Shaping a minibinder against a Lentzea acyl carrier protein

The starting design was a 78-residue, three-helix minibinder that laid its first and third helices against an acyl carrier protein from Lentzea. The structures and binding outcomes described here were all predicted by computation, and none was measured.

Target sequence: MTTVPPPASDTVLAAVSESLLELLGLTELHPETELVDSGVLSSLAMVGLIAKLERRFDIRIGKDDLELTNFRTPLAITRLVSAKTAATSAG

Starting binder sequence: NNNLGDLSSEEILKKFAKEFLEVDKKLIKAIKEGDEEKIEKAGDEMIKVLVKYGFSEESAKAIYNFIYQFLPYKIKKQ

Predicted complex (target, then binder):
């Protein structure tokens, strides 16, 4: 059994960023890039992102998580994912 | 329980993208027109497409509500 080091925000940020790069077809992405206000994410891309995050991190993104503030930037997404994975590990 | 992150077949991904984009276009048009009845109908269709491709009904509803909040920002950028 392997354990994930707590807190894994930097590791989670790298994984979140990789998922976004794959989805958007980009080679670099800054942690504070606006994803919502910029219009860069299509509705299809947003659904794909949610699916990738749930699978990659073995978490469920529910209605209480699906708020614009949580998805505005790669860093915001990272905080959401970190909180969900930390709760899963702690439980 | 969503299977879109697990899609290994380009065929399934292409089918989902086509069906989802069709409903997304209907929803965008209804929002631009301010037609609440068409918005509700397009939303129901979007939820059905999401469930068809592996989201639970609860997740599909939550995702639709989130997309509805998100779309005004995308529309203003277009």
């Amino acid at each position: 059994m392997t354990t994930v080091p707590p807190p894994a925000s930097d590791t989670v940020l790298a994984a979140v960023s990789e998922s976004l790069l794959e989805l958007l077809g980009l080679t670099e992405l800054h942690p504070e890039t606006e994803l919502v206000d910029s219009g860069v994410l299509s509705s299809l891309a947003m659904v794909g992102l949610i699916a990738k995050l749930e699978r990659r991190f073995d978490i469920r993104i529910g209605k209480d998580d699906l708020e614009l503030t949580n998805f505005r930037t790669p860093l915001a997404i990272t905080r959401l994912v970190s909180a969900k994975t930390a709760a899963t590990s702690a439980g | 329980n969503n299977n879109l992150g697990d899609l290994s077949s380009e065929e399934i991904l292409k089918k989902f993208a086509k069906e989802f984009l069709e409903v997304d276009k209907k929803l965008i048009k209804a929002i631009k027109e301010g037609d609440e009845e068409k918005i509700e109908k397009a939303g129901d269709e979007m939820i059905k497409v999401l469930v068809k491709y592996g989201f639970s009904e609860e997740s599909a509803k939550a995702i639709y509500n989130f997309i509805y909040q998100f779309l005004p920002y995308k529309i203003k950028k277009q």

On the binder's first helix, Phe16, Ala17, Phe20 and Leu21 gathered around the target's Leu44, with both phenylalanines also reaching its Val47, and Asp24 hydrogen-bonded to its Ser43. On the third helix, Ile63 met target Ile50, while Phe66 and Phe70 covered a largely nonpolar surface around target Met46 and Leu68. Below, residues belong to the binder unless assigned to the target, and the working design means the best one so far.

The first round changed Asp6 to Glu, Asp24 to Leu, Ala62 to Val and Leu71 to Gln. Asp6 had formed a salt bridge with target Arg55, Ala62 had met target Lys63, and Asp24 and, faintly, Leu71 had touched target Ser43. The variant scored far below the starting design and was dropped. It had no reliable binding pose, leaving the cause unclear.

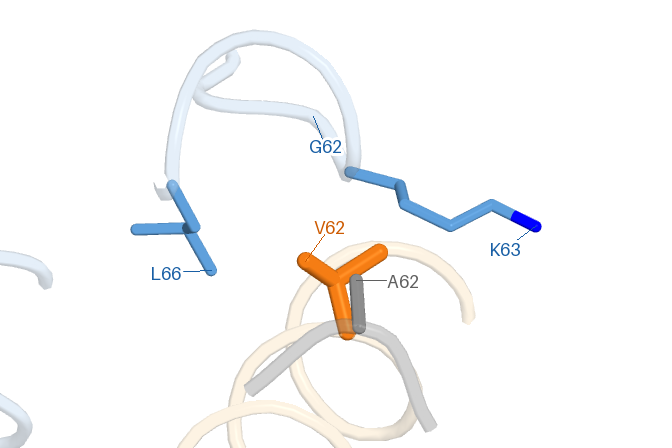
Ala62 to Val near target Gly62, Lys63 and Leu66, with the old side chain gray, the new one orange and target residues blue. In every panel, a dashed line is a polar contact in that particular model; the text goes by what most predictions agree on, which may be fewer bonds.

Round two tried Gln69 to Arg, Phe70 to Leu, Tyr73 to His and Lys76 to Ala. Gln69 had grazed the target's Leu66 and Leu68, both rings had rested on its Val36 and Leu68, and Lys76 had no lasting contact. Predicted affinity rose, and this became the working design. Leu70 kept Val36 and Leu68 but gave up Phe70's other partners, His73 brushed target Asp37, and Asp24's hydrogen bond disappeared. The thinner contacts did not explain the gain.

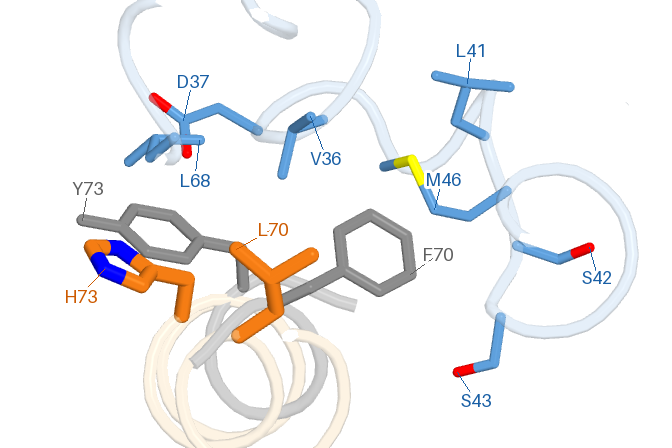
Phe70 to Leu and Tyr73 to His beside target Val36, Asp37, Met46 and Leu68.

Next came Leu7 to Gln, Ala17 to Tyr, Phe20 to Tyr and Ile63 to Gly, at positions touching the target's Lys52, Leu44, Ser43–Leu44–Val47 patch and Ile50, respectively. The set was predicted to bind far worse and was discarded. No convincing complex emerged. Glycine removes a nonpolar side chain and tends to loosen helices, making it one plausible cause.

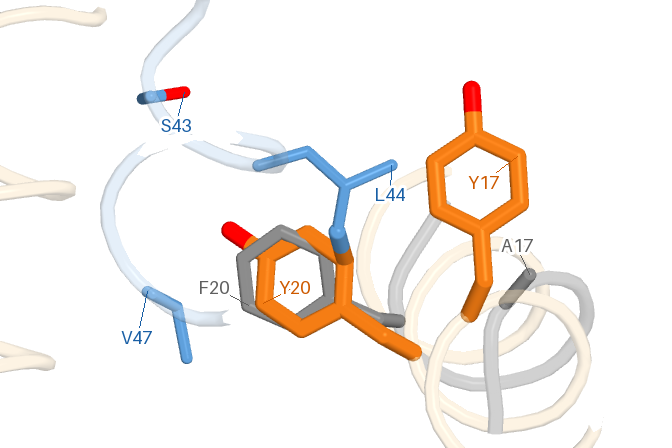
Phe20 to Tyr and Ala17 to Tyr near target Ser43, Leu44 and Val47.

Round four combined Asn1 to Ser, Leu71 to His, Lys74 to Met and Lys77 to Leu. Of these, only Lys74 was then in lasting contact, lightly, with target Ser42 and Ser43. The variant scored above the working design and replaced it. Met74 settled on the target's Ser42, Leu77 on its Asp37 and Ile67 on its Val47, while His71 grazed its Ser43. Leu50 and Leu70 lost some packing. Uncharged side chains may have fitted this edge more closely than lysines, though no replacement was isolated.

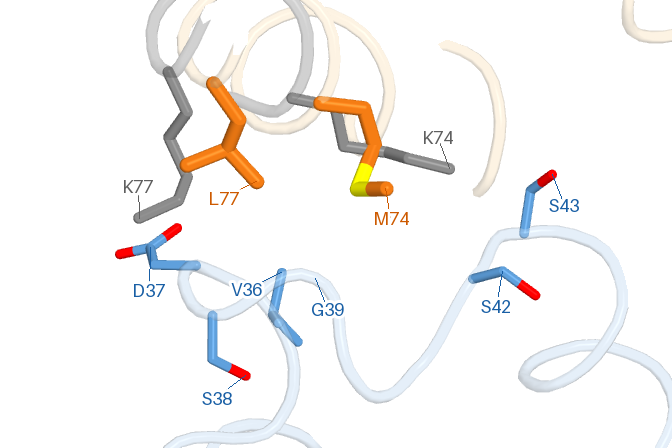
Lys74 to Met and Lys77 to Leu near target Val36, Asp37, Ser42 and Ser43.

In round five the replacements were Asn2 to Ile, Ser56 to Ala, Ser59 to Ala and Leu70 to Met. Asn2 had no regular partner, the serines skimmed target Arg60, and Leu70 lay on target Met46. Predicted affinity fell, so none was kept. Met70 still met Met46, but neither alanine reached Arg60, so the missing hydroxyls may have mattered.

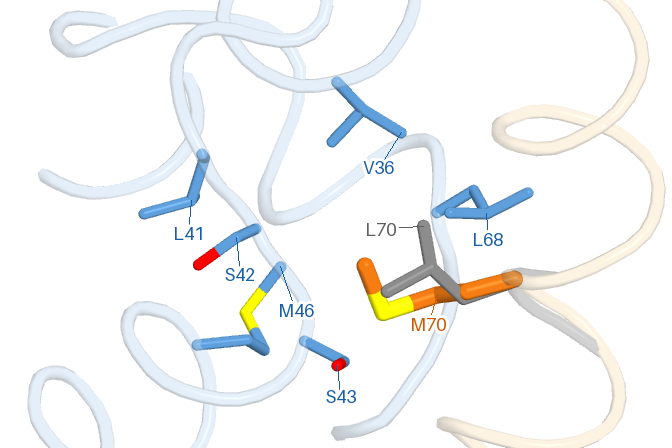
Leu70 to Met near target Ser43, Met46 and Leu68.

Round six made Asp6 to Trp, Phe20 to Leu, Phe55 to Glu and His73 to Leu. Asp6 had grazed the target's Arg55, both phenylalanines had covered its Val47, and His73 had hydrogen-bonded to its Asp37. Scoring far below the working design, the variant was set aside. Its placement was uncertain, but a charge against nonpolar Val47 and a lost hydrogen bond could both have been costly.

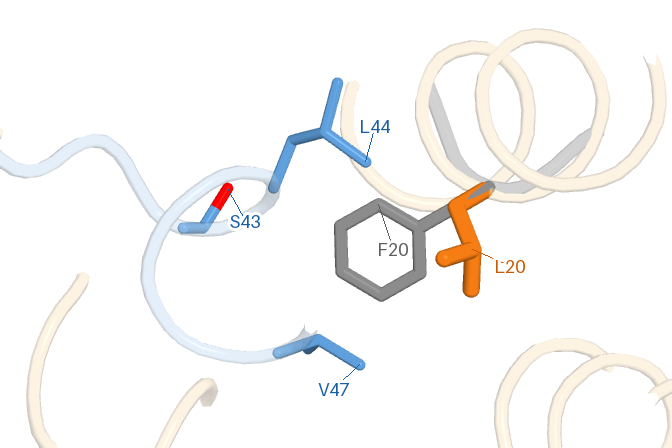
Phe20 to Leu, overlaid on the earlier pose, near target Ser43, Leu44 and Val47.

Round seven tested Phe20 to Tyr alone, where the ring lay across target Ser43, Leu44 and Val47. Predicted affinity was essentially unchanged, and Phe20 stayed. Tyrosine preserved the packing and added a hydrogen bond to Ser43, perhaps only repaying the water its hydroxyl had to shed. This replacement was therefore unlikely to explain round three by itself.

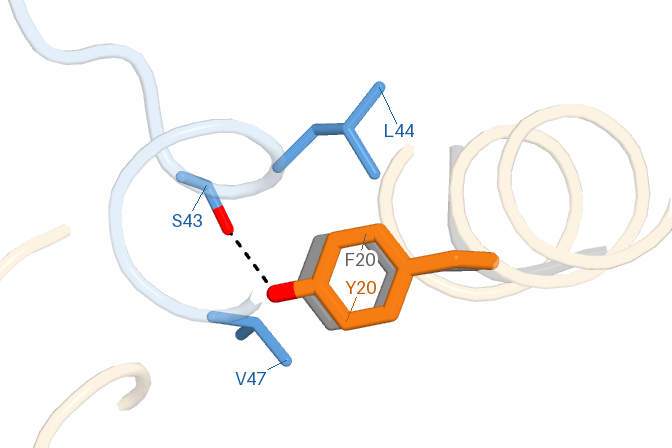
Phe20 to Tyr beside target Ser43, Leu44 and Val47.

Round eight changed Pro72 to Ala, at a third-helix position with no lasting target contact. The variant was predicted to bind better and became the working design. Ala72 made no lasting contact either, but Phe66 now reached the target's Ile50, and Met74 its Val36 and Asp37. Proline cannot donate a backbone hydrogen bond, so removing it probably let the helix seat its other side chains better.

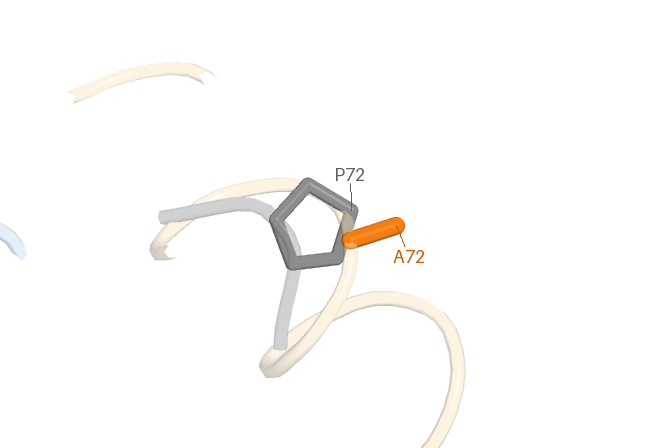
Pro72 to Ala, with no target residue near enough to draw.

Round nine brought Phe16 to Thr, Phe20 to Ala, Asp24 to Glu and Arg69 to Glu. The rings had covered target Leu44 and Val47, and by now Asp24 again hydrogen-bonded to target Ser43, and Arg69 to the backbone of target Leu66. Predicted affinity fell sharply, and the set was rejected. No dependable pose was found, plausibly because the small side chains left that nonpolar patch uncovered.

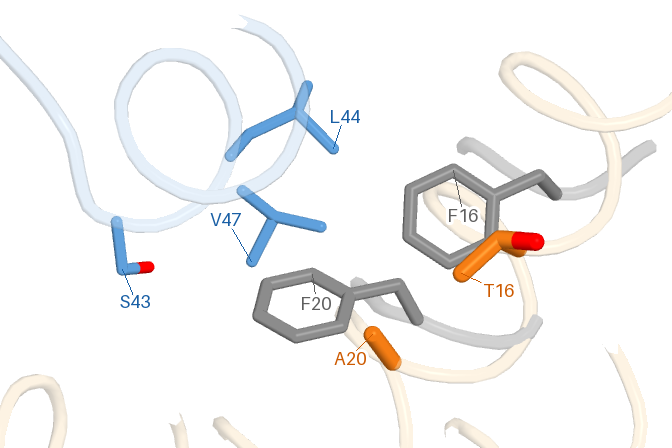
Phe20 to Ala and Phe16 to Thr near target Ser43, Leu44 and Val47.

Round ten joined Phe20 to Leu, Phe66 to Val, His73 to Trp and Met74 to Arg. Phe20 had sat on the target's Leu44 patch, Phe66 among its Met46, Ile50, Leu66, Glu67, Leu68 and Phe71, and the other two beside its Asp37. This scored far below the working design, which stood. Val66 fell short of target Ile50, Leu68 and Phe71, and Leu20 lost target Ser43. Trp73 kept histidine's contacts and Arg74 gained backbone hydrogen bonds, which apparently could not offset the lost packing.

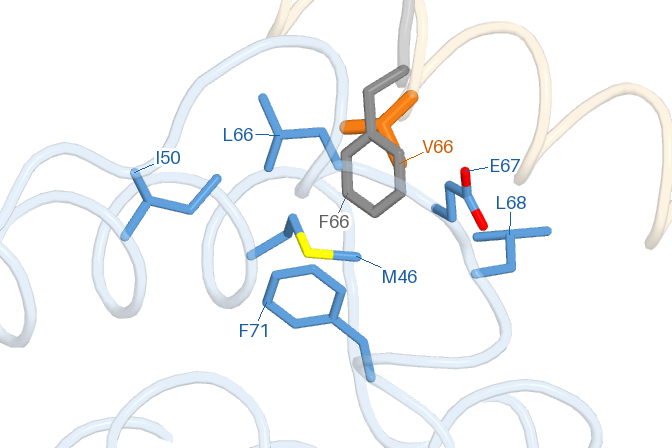
Phe66 to Val among target Met46, Ile50, Leu68 and Phe71.

In round eleven, Glu58 to Tyr replaced a salt-bridge partner of target Arg60. The two designs scored about level, and Glu58 remained. Tyr58 hydrogen-bonded to the backbone of target Lys63 instead, seemingly an even trade.

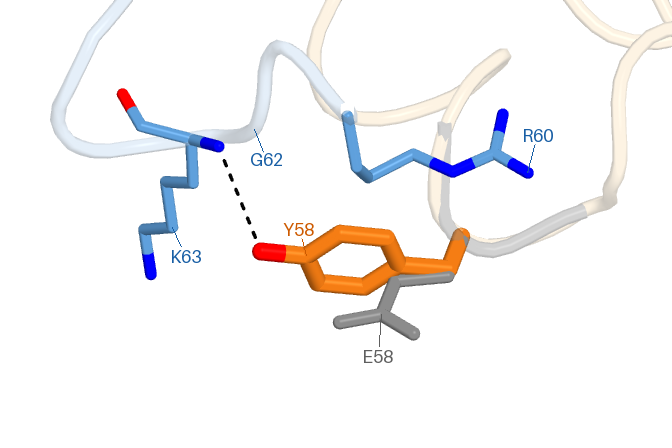
Glu58 to Tyr near target Arg60, Gly62 and Lys63.

Round twelve introduced Ile63 to Phe, Phe66 to Tyr, Leu70 to Met and Met74 to Leu. These had touched, in order, the target's Ile50, Met46 pocket, Ser43 and Leu68, and Val36 and Asp37. The variant was predicted to bind worse and went no further. Phe63 spread onto target Met46 and Val47, but Tyr66 lost target Ile50 and Phe71, Leu74 lost Val36, and Ile67 left Val47. The extra bulk may have displaced neighboring side chains.

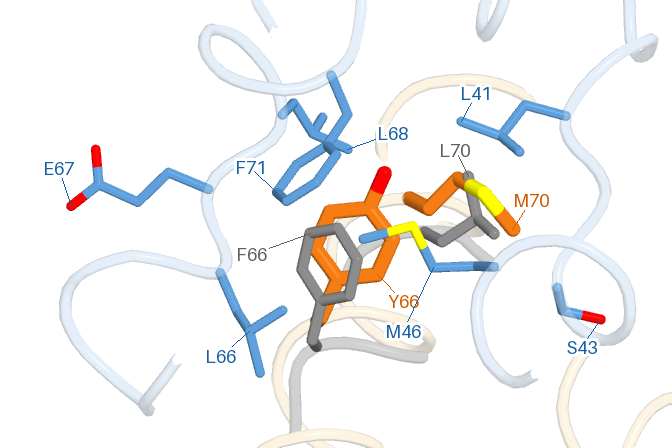
Phe66 to Tyr and Leu70 to Met near target Ser43, Met46, Leu68 and Phe71.

Round thirteen made only Phe66 to His, in the pocket lined by target Met46, Ile50, Leu68 and Phe71. Predicted affinity held steady, and Phe66 was retained. Histidine kept most of the packing, missing Ile50, and hydrogen-bonded to the backbone of target Leu66. A flat ring whose polar atoms found a partner seemed an adequate substitute.

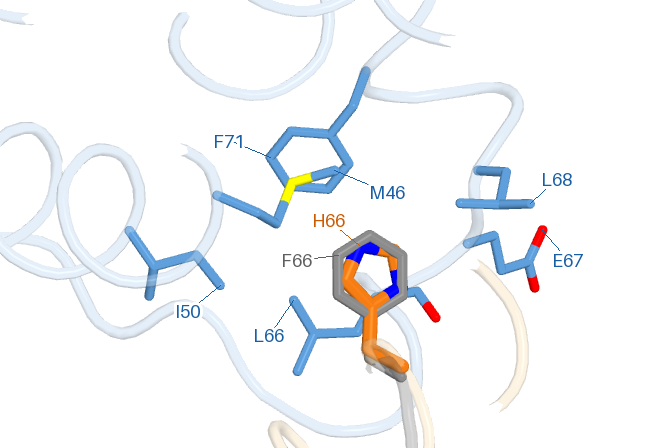
Phe66 to His among target Met46, Leu66, Leu68 and Phe71.

Round fourteen tried Phe55 to Met, Ile63 to Lys, Phe66 to Val and Arg69 to Pro. These had contacted the target's Val47 and Ala51, Ile50, Met46 pocket and Leu66 backbone, respectively. Predicted affinity dropped steeply, and the variant was abandoned. It could not be placed reliably. A charge facing Ile50, an underfilled pocket and a proline within the helix were all possible causes.

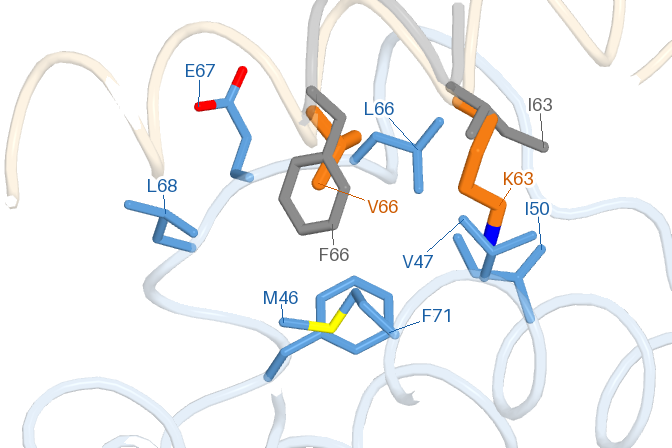
Phe66 to Val and Ile63 to Lys, overlaid on the earlier pose, near target Met46, Val47, Ile50 and Phe71.

The replacements in round fifteen were Ala17 to Leu, Phe20 to Leu, Glu58 to Tyr and Leu70 to Met. The first two positions had met the target's Leu44, the third its Arg60 and the fourth its Ser43 and Leu68. The result scored far below the working design and was not kept. Met70 touched more of the target, but Phe16 and Leu20 lost Leu44, Leu17 only grazed it, and Ile63 left target Ile50. A loosened grip around Leu44 was a likely contributor.

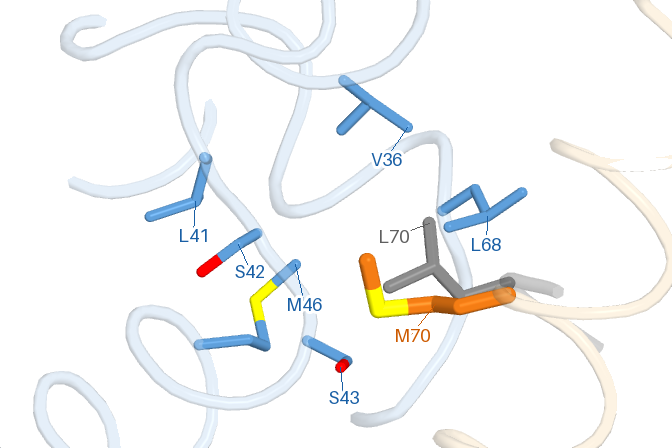
Leu70 to Met near target Ser42, Ser43, Met46 and Leu68.

Round sixteen changed just Phe66 to Lys, again in the pocket around target Met46 and Phe71. It was predicted to bind far worse, so Phe66 stayed. This single replacement left no credible pose, probably because a flexible, charged side chain could neither fill the nonpolar pocket nor tolerate burial there.

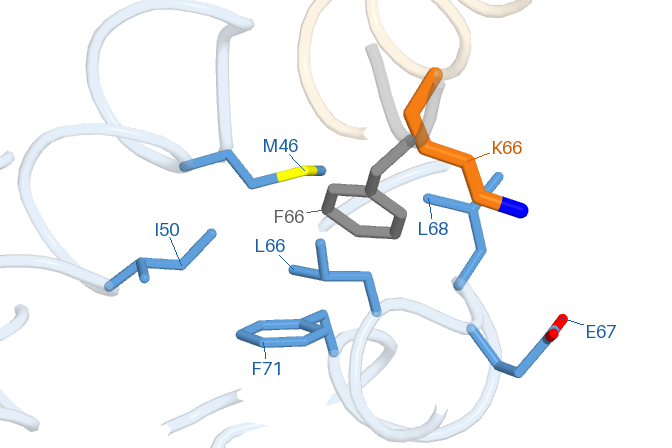
Phe66 to Lys near target Met46, Ile50, Leu68 and Phe71.

Round seventeen tested Ala62 to Glu, where alanine had rested against target Lys63. Predicted affinity barely moved, and the working design was unchanged. Glu62 formed a salt bridge with target Arg60 and a hydrogen bond to the Lys63 backbone. Competition from water may have made these bonds worth little.

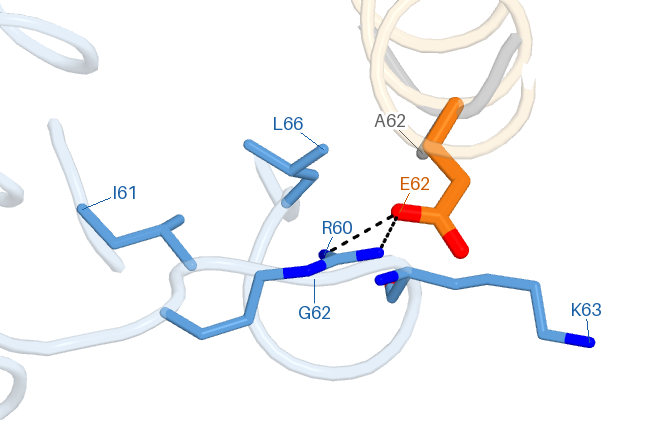
Ala62 to Glu near target Arg60, Gly62 and Lys63.

Round eighteen combined Ala17 to Trp, Ala62 to Leu, Phe66 to Leu and Met74 to Asn, at positions on the target's Leu44, Lys63, Met46 pocket, and Val36 and Asp37, respectively. The variant scored below the working design and was dropped. Trp17 kept Leu44 and Leu62 gained contacts, but Leu66 lost target Ile50 and Asn74 only brushed Val36. Reduced packing along the third helix may have been responsible.

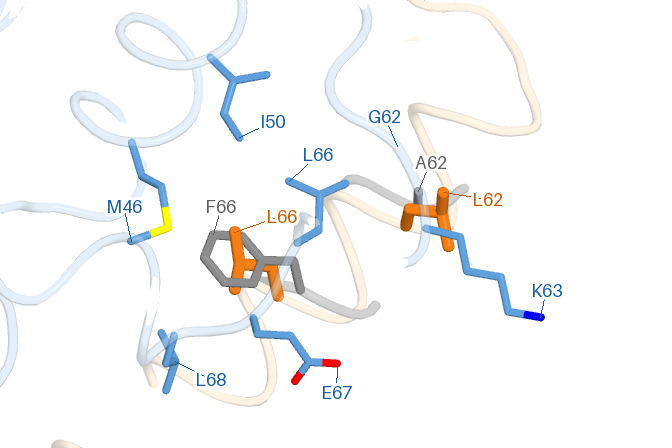
Phe66 to Leu and Ala62 to Leu near target Met46, Ile50, Lys63 and Leu68.

The best design overall was the one from round eight, which scored far above the start and had a confidently predicted interface. It carried Ser1, Arg69, Leu70, His71, Ala72, His73, Met74, Ala76 and Leu77.

Final binder sequence: SNNLGDLSSEEILKKFAKEFLEVDKKLIKAIKEGDEEKIEKAGDEMIKVLVKYGFSEESAKAIYNFIYRLHAHMIALQ

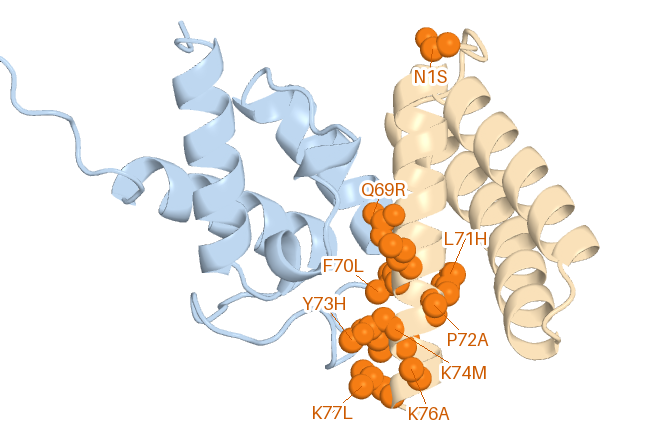
The final complex, with the target pale blue, the binder pale orange and side chains that differ from the start as orange spheres.

The predictions favored a binder that covered two nonpolar areas of this target. Its Leu44 and Val47 were served by Phe16, Phe20 and Phe55, with small Ala17 alongside, and position 20 accepted either Phe or Tyr. Its pocket around Met46, Ile50, Leu68 and Phe71 did best with Phe or His at 66, next to Ile63. Further along, the favored combination was Leu70, His73 hydrogen-bonded to target Asp37, and uncharged Met74 and Leu77, on a helix without proline at 72. New polar bonds from positions 20, 58 and 62 brought no clear predicted gain. The clearest things to avoid were lysine at 66 and proline at 72. Smaller side chains at 16, 20 and 66, glycine or lysine at 63, and methionine at 70 also appeared only in lower-scoring designs, though always alongside other replacements.